Designing a minibinder against Exosporium protein C

The target is Exosporium protein C: MDIPENPGFTFQTILQVDVTTTIPGERVRLDSMIETLIDTFNAETLYTCRLTFRFTRTGDVQIIEADSHVINFVKPVGSSSVIIDIHNLTWTDIPPGPGTYTYSLEIRRGTGVFEFNIDRVLVLARSMDAIVFPPSP

The starting binder is: MKYKLTAKIQFLDKNGNEKEKTVSIIVDVKDISQLPSIARAFRQYIKENDKEIKEILEWSQKIEAV

In silico complex, binder last:
């Protein structure tokens, strides 16, 4: 999945899970794994890339946001670099009562000082678990 | 306590074709603290034993009380 440059600070949905809660105060534990590929321009020597991940719930409600990766590196002119990384995001949400909720895993690219000389960002393999736990005692 | 695990899987088959399937299982869980480990075990079981799956591209799993 190609992640476009981000002039508008817009998140892209890369995975979703629907869960149903039946008891008030039930908790939803979210566990995710994301494989990314970052490709660089051959003509440049200095590279910067930051990726931001978040979980949202039905109605674009942001649950958690985290910066997972900041790369600053130097390479010889005319060489290509491909960087493959694994990212994880884990959180527990308490939705507002019983219902069916869509949880979305989302990614955003950096802008300005947080991204330059990046050709492509791809999302490859990805996983998300949503576990409904009973309310806390 | 009984829980239903439902996984929606995007995968490459042995011929390199992209496919989707949904698999479900009901488990009897003595201790709810085991649910995250059970989720990981289910994915690993599918990865090792489903002969149609060459590579998992996307894995979406939910675990709900029944």
């Amino acid at each position: 999945m190609d992640i476009p440059e981000n002039p508008g600070f817009t998140f892209q949905t890369i995975l979703q899970v629907d869960v149903t809660t039946t008891i008030p105060g039930e908790r939803v534990r979210l566990d995710s794994m994301i494989e990314t590929l970052i490709d660089t321009f051959n003509a440049e020597t200095l590279y910067t890339c930051r990726l931001t991940f978040r979980f949202t719930r039905t109605g674009d409600v942001q649950i958690i946001e985290a910066d997972s990766h900041v790369i600053n590196f130097v390479k010889p002119v005319g060489s290509s670099s491909v960087i493959i990384d694994i990212h994880n995001l884990t959180w527990t949400d308490i939705p507002p009562g019983p219902g069916t909720y869509t949880y979305s895993l989302e990614i955003r690219r950096g802008t300005g000082v947080f991204e330059f000389n990046i050709d492509r960002v791809l999302v490859l393999a990805r996983s998300m678990d949503a576990i409904v736990f009973p309310p806390s005692p | 306590m009984k829980y239903k695990l439902t996984a929606k899987i995007q995968f490459l088959d042995k011929n390199g074709n992209e496919k989707e399937k949904t698999v479900s299982i009901i488990v009897d869980v003595k201790d709810i603290s085991q649910l995250p480990s059970i989720a990981r075990a289910f994915r690993q079981y599918i990865k090792e034993n489903d002969k149609e799956i060459k590579e998992i591209l996307e894995w979406s799993q939910k675990i709900e009380a029944v």

All structures and effects on binding described here are computed predictions, not measurements.

Problem: The starting binder is the first incumbent, the design to beat. What does the swap p.Trp59Gln, in its third strand, do?

Solution: Predicted binding is reduced, so Trp59 stays. Glutamine keeps the backbone hydrogen bonds to target Arg126 and Met128, but loses tryptophan's packing against target Ser127 and its hydrogen bond to Asp129. New contacts elsewhere, including a salt bridge from binder Arg43 to target Asp129, apparently cannot make up for the large ring.

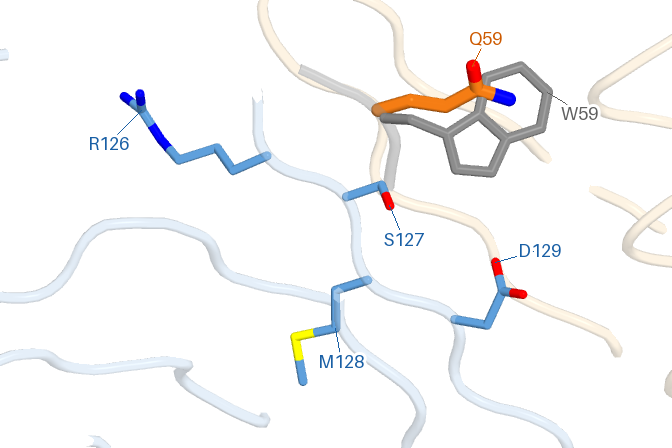
The swap p.Trp59Gln, with the old side chain in gray, the new one in orange, and target Arg126, Ser127, Met128 and Asp129 in blue. Only one of the repeated predictions is pictured each time, with dashes for its possible hydrogen bonds; a bond that most other predictions lack is treated as absent in the text.

Problem: How does p.Ile63Trp, farther along the same binder strand, fare?

Solution: The modelled interface deteriorates sharply, and the swap is dropped. Binder Ile63 pairs its backbone with target Ala130 and Val132 while its side chain rests against target Ile131. With tryptophan, the binder cannot be placed reliably, possibly because the bulky ring keeps the strands from pairing.

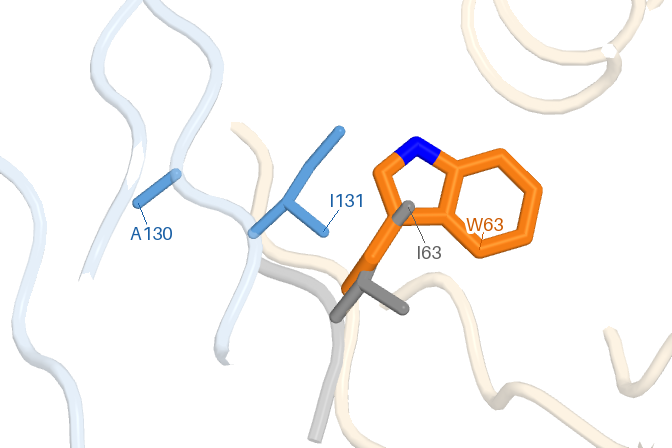
The swap p.Ile63Trp beside target Ala130 and Ile131.

Problem: What happens with lysine at that position, p.Ile63Lys?

Solution: The modelled interaction gets much weaker, and Ile63 remains. No dependable bound arrangement emerges. A charged side chain is probably a poor partner for the hydrophobic target Ile131, since burying a charge means stripping away its water.

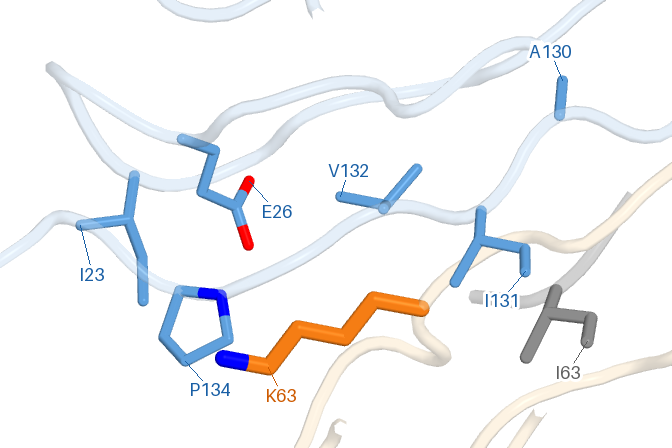
The p.Ile63Lys variant laid onto the incumbent's pose, with target residues including Ala130, Ile131 and Val132.

Problem: Phenylalanine is hydrophobic and smaller than tryptophan. How does p.Ile63Phe compare with the incumbent?

Solution: Predicted binding is greatly reduced, so the incumbent stands. Again the binder's placement is uncertain. Together, the swaps at this position suggest that hydrophobicity alone is insufficient: the surface at target Ile131 seems to suit isoleucine's compact, branched shape, which also favors a strand.

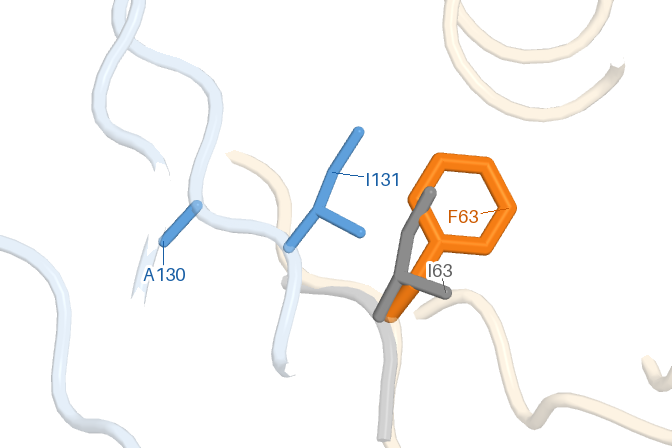
The swap p.Ile63Phe near target Ala130 and Ile131.

Problem: What follows from reversing a charge in the binder's third strand with p.Glu58Arg?

Solution: The modelled interface deteriorates severely, and Glu58 is retained. That glutamate lies against target Leu15 and Arg126 and forms a salt bridge with the latter. The variant has no trustworthy bound structure, but repulsion between the new arginine and target Arg126 is a likely cause.

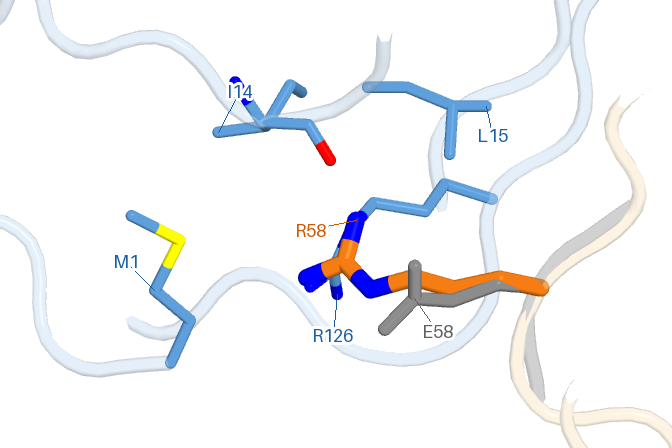
The p.Glu58Arg variant superimposed on the incumbent's pose, with target Met1, Ile14, Leu15 and Arg126.

Problem: One residue earlier in the binder, what is the effect of p.Leu57Phe?

Solution: Predicted binding is essentially unchanged, and the swap is not adopted. Leucine and phenylalanine both meet target Arg126 through backbone hydrogen bonding, and the aromatic ring adds no contact of its own.

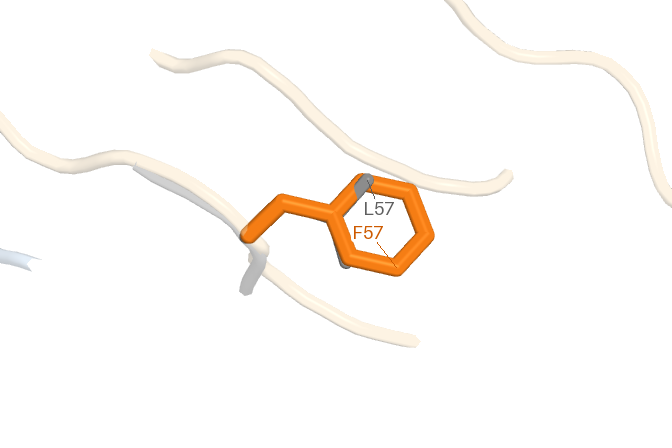
The swap p.Leu57Phe, with no target residue close enough to draw.

Problem: In the binder's first helix, what does p.Arg43Phe do?

Solution: The modelled interaction is about as strong as before, so Arg43 stays. The arginine only grazes target Ser127, and phenylalanine finds no lasting contact with the target. Little seems to be lost or gained.

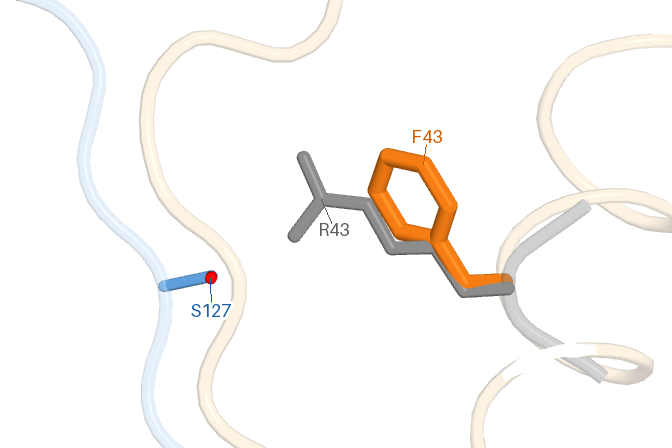
The swap p.Arg43Phe near target Ser127.

Problem: What if a side chain in the binder's third strand is shortened by p.Leu57Ala?

Solution: The modelled interface holds roughly steady, and the incumbent keeps its place. Alanine preserves the backbone hydrogen bond to target Arg126. Removing most of the leucine side chain makes little difference, which suggests that the main chain does the work here.

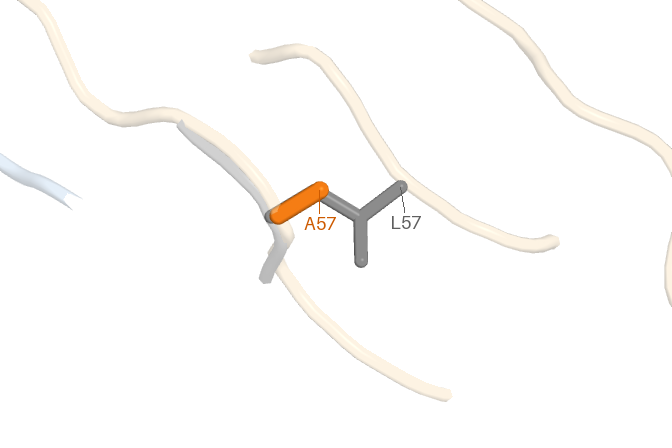
The swap p.Leu57Ala, with no target residue within drawing range.

Problem: How does the binder respond to p.Ala39Val in its first helix?

Solution: The modelled interaction gets weaker, and Ala39 is kept. Alanine just brushes target Asp129 and Ile131, whereas valine packs against both. However, binder Trp59 and Gln61 lose their hydrogen bonds to target Asp129, and binder Ile32 loses its packing against target Phe133. The added bulk may nudge more useful contacts out of place.

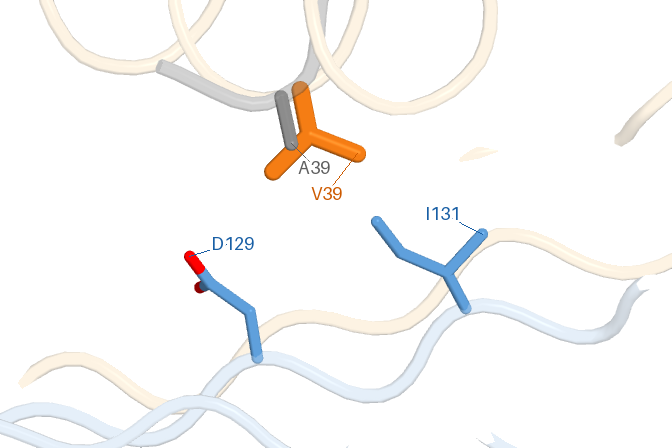
The swap p.Ala39Val beside target Asp129 and Ile131.

Problem: What comes of removing a hydroxyl from the binder's third strand with p.Ser60Ala?

Solution: The modelled interface improves, and this variant becomes the incumbent. Serine hydrogen-bonds to the backbone of target Gln16; alanine gives that up and settles against target Leu15. A small nonpolar group plausibly suits this spot better than a hydroxyl, whose hydrogen bond may not repay the cost of leaving water.

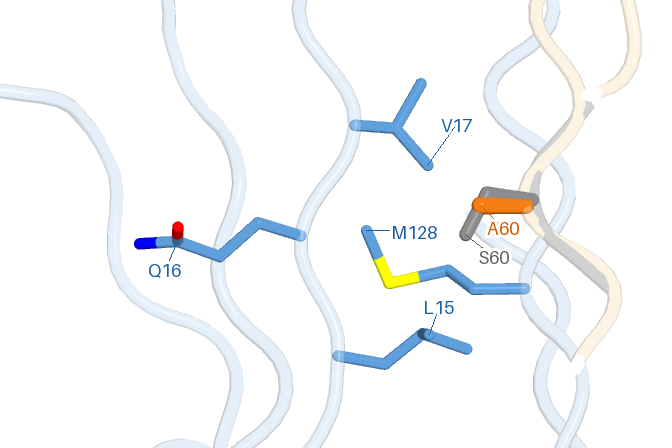
The swap p.Ser60Ala among target Leu15, Gln16, Val17 and Met128.

Problem: With Ala60 carried forward, what does p.Ile46Val in the binder's first helix do?

Solution: Predicted binding stays about the same, and Ile46 remains. Neither isoleucine nor the slightly smaller valine touches the target consistently, so the swap probably leaves the interface undisturbed.

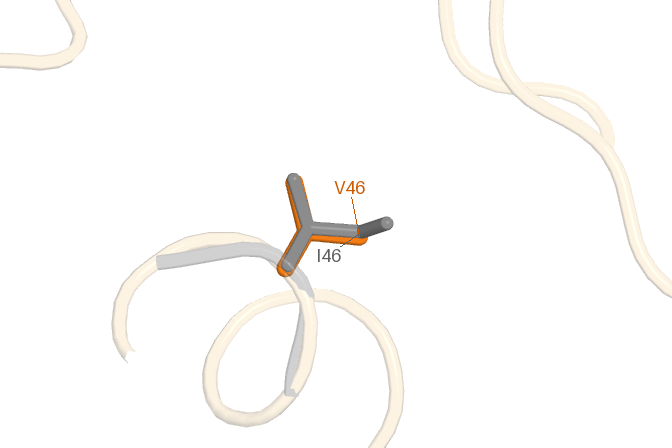
The swap p.Ile46Val, with no target residue near enough to show.

Problem: How does a larger hydrophobic side chain in the binder's third strand, p.Ala60Leu, fare?

Solution: The modelled interaction gets far weaker, so Ala60 stays. Leucine keeps alanine's contact with target Leu15 and also reaches target Gln16 and Met128, while binder Lys62 gains contacts with target Val17 and Asp18. Yet binder Gln61 loses its hydrogen bond to target Asp129. Leucine may be wedging the strand out of position, so more contacts need not mean a better fit.

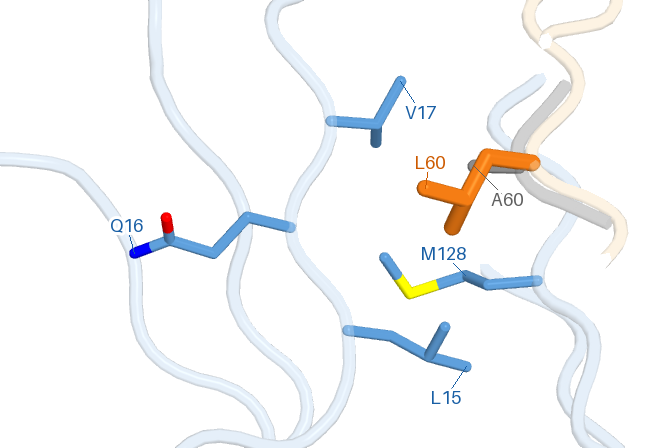
The swap p.Ala60Leu among target Leu15, Gln16, Val17 and Met128.

Problem: What happens when p.Leu57Glu adds a negative charge to the same binder strand?

Solution: There is no appreciable change in predicted binding, and Leu57 is retained. Glutamate maintains the backbone hydrogen bond to target Arg126 but forms no salt bridge with it. Aromatic, small and acidic replacements all behave alike here, as expected for a backbone contact.

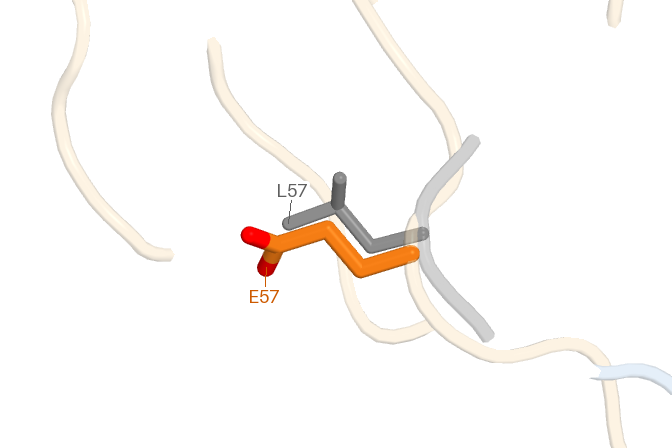
The swap p.Leu57Glu, with no target residue close enough to appear.

Problem: Near the end of that strand, what is the effect of p.Glu64Leu?

Solution: Predicted binding is sharply reduced, and the swap is discarded. Binder Glu64 hydrogen-bonds to the backbone of target Thr20, which a leucine side chain cannot do. The variant has no convincing placement on the target, suggesting that this polar contact helps anchor the strand's end.

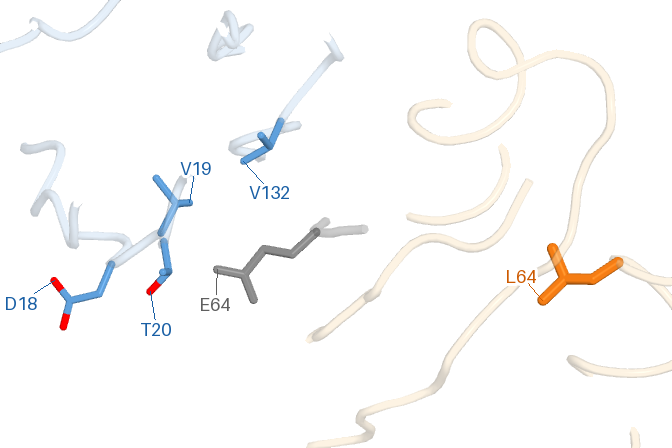
The p.Glu64Leu variant overlaid on the incumbent's pose, with target Asp18, Val19, Thr20 and Val132.

Problem: How does p.Leu35Gln, in the binder's first helix, compare with the incumbent?

Solution: The modelled interface deteriorates greatly, so Leu35 stays. Leucine nestles against target Ile131 and Phe133, while glutamine makes no stable target contact. Binder Pro36 also loses its hold on both residues, although binder Ala39 now packs against target Asp129. A polar amide appears ill suited to covering this hydrophobic patch.

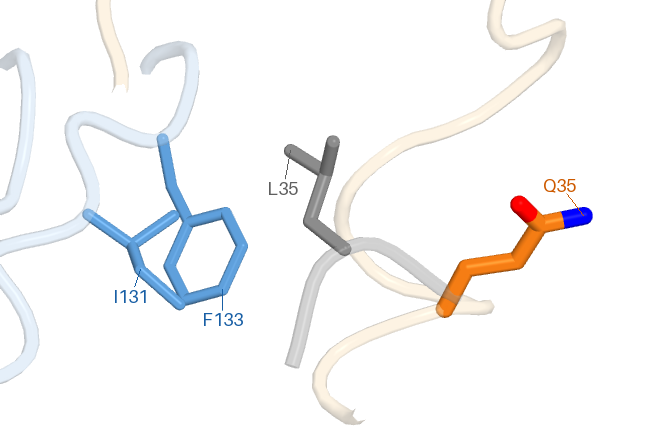
The swap p.Leu35Gln beside target Ile131 and Phe133.

Problem: Farther along that helix, what does p.Arg43His do?

Solution: Predicted binding is improved, and the variant, carrying His43 and Ala60, becomes the incumbent. In the Ala60 design, binder Arg43 hydrogen-bonds to target Ser127, whereas histidine makes only glancing contact with it. These contacts do not explain the gain.

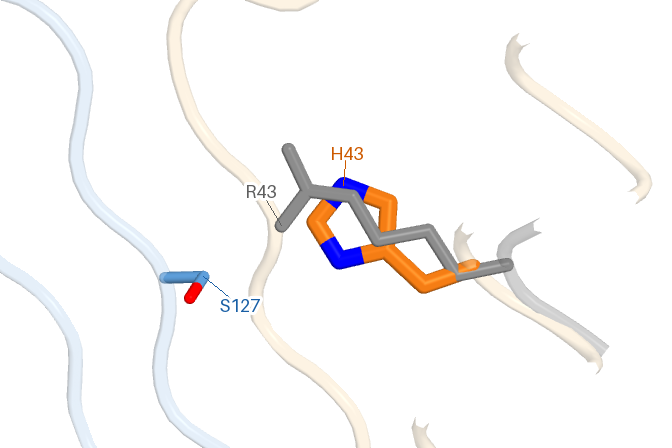
The swap p.Arg43His near target Ser127.

Problem: On this incumbent, what follows from p.Glu58Asn in the third strand?

Solution: The modelled interaction gets weaker, and Glu58 is kept. Asparagine still lies against target Leu15 and Arg126, but a hydrogen bond to Arg126 replaces the salt bridge. Alongside the larger loss with arginine, this suggests that the negative charge itself matters.

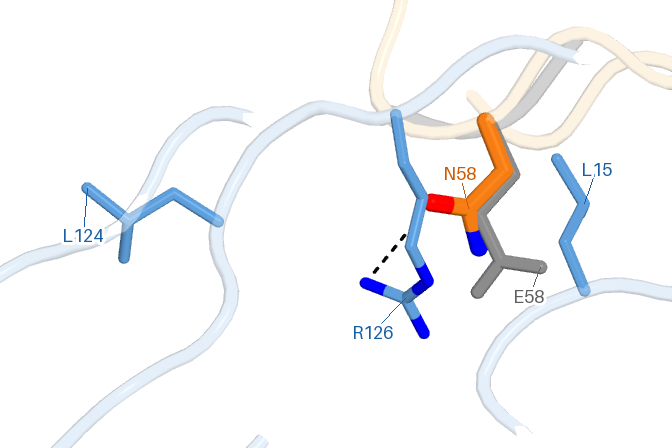
The swap p.Glu58Asn with target Leu15, Leu124 and Arg126.

Problem: What does p.Glu64Pro do in the same binder strand?

Solution: Predicted binding is heavily reduced, and the incumbent stands. No reliable complex is obtained. Like leucine, proline lacks a side chain able to hydrogen-bond to the backbone of target Thr20, and its ring may also distort the strand.

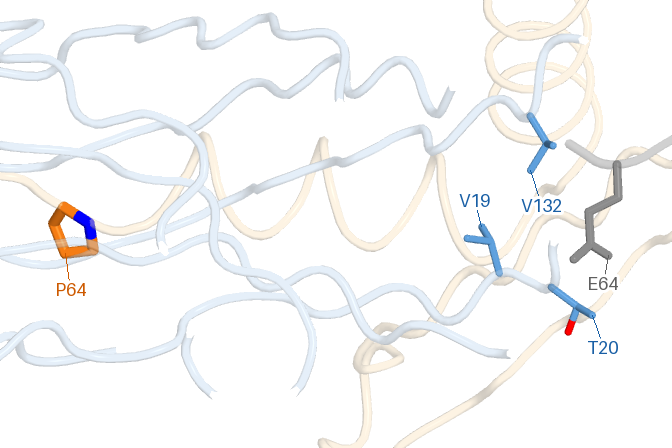
The p.Glu64Pro variant laid onto the incumbent's pose, with target Val19, Thr20 and Val132.

The best design overall carries p.Arg43His and p.Ser60Ala. Its predicted binding is greatly improved over the start, and its interface is modelled with confidence. Its sequence is: MKYKLTAKIQFLDKNGNEKEKTVSIIVDVKDISQLPSIARAFHQYIKENDKEIKEILEWAQKIEAV

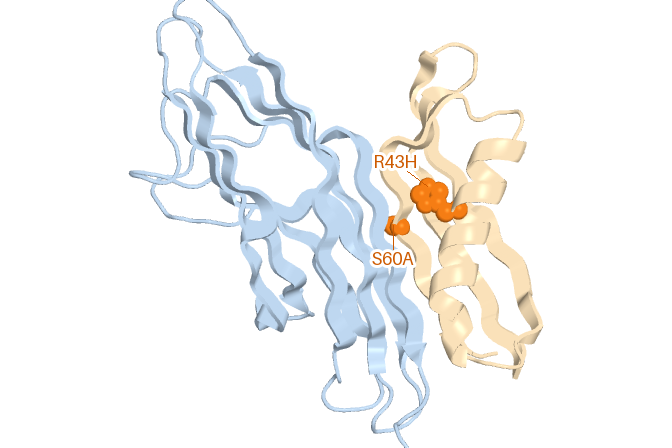
The whole final complex, with the target in pale blue, the binder in pale orange, and the changed binder side chains, His43 and Ala60, as orange spheres.

Against this target, the predictions favor a binder strand that pairs with the target strand from Arg126 to Val132, using the backbone of binder positions 57, 59, 61 and 63. Position 57 tolerates varied side chains, but others are more selective. The favored binder has an acidic Glu58 opposite target Arg126, with Trp59 and Gln61 hydrogen-bonding to target Asp129. It places a small, nonpolar Ala60 against target Leu15, a compact, hydrophobic Ile63 against target Ile131, and a polar Glu64 at the backbone of target Thr20.

In the binder's first helix, the predictions favor nonpolar cover for the target patch around Ile131 and Phe133, supplied by binder Leu35 together with Ile32 and Pro36. They also favor a small residue at binder position 39 and, for unclear reasons, histidine at 43. They argue against extra bulk at binder positions 39, 60 and 63, a polar residue at 35, a positive charge at 58 or 63, and giving up the ring of Trp59 or the glutamates at 58 and 64.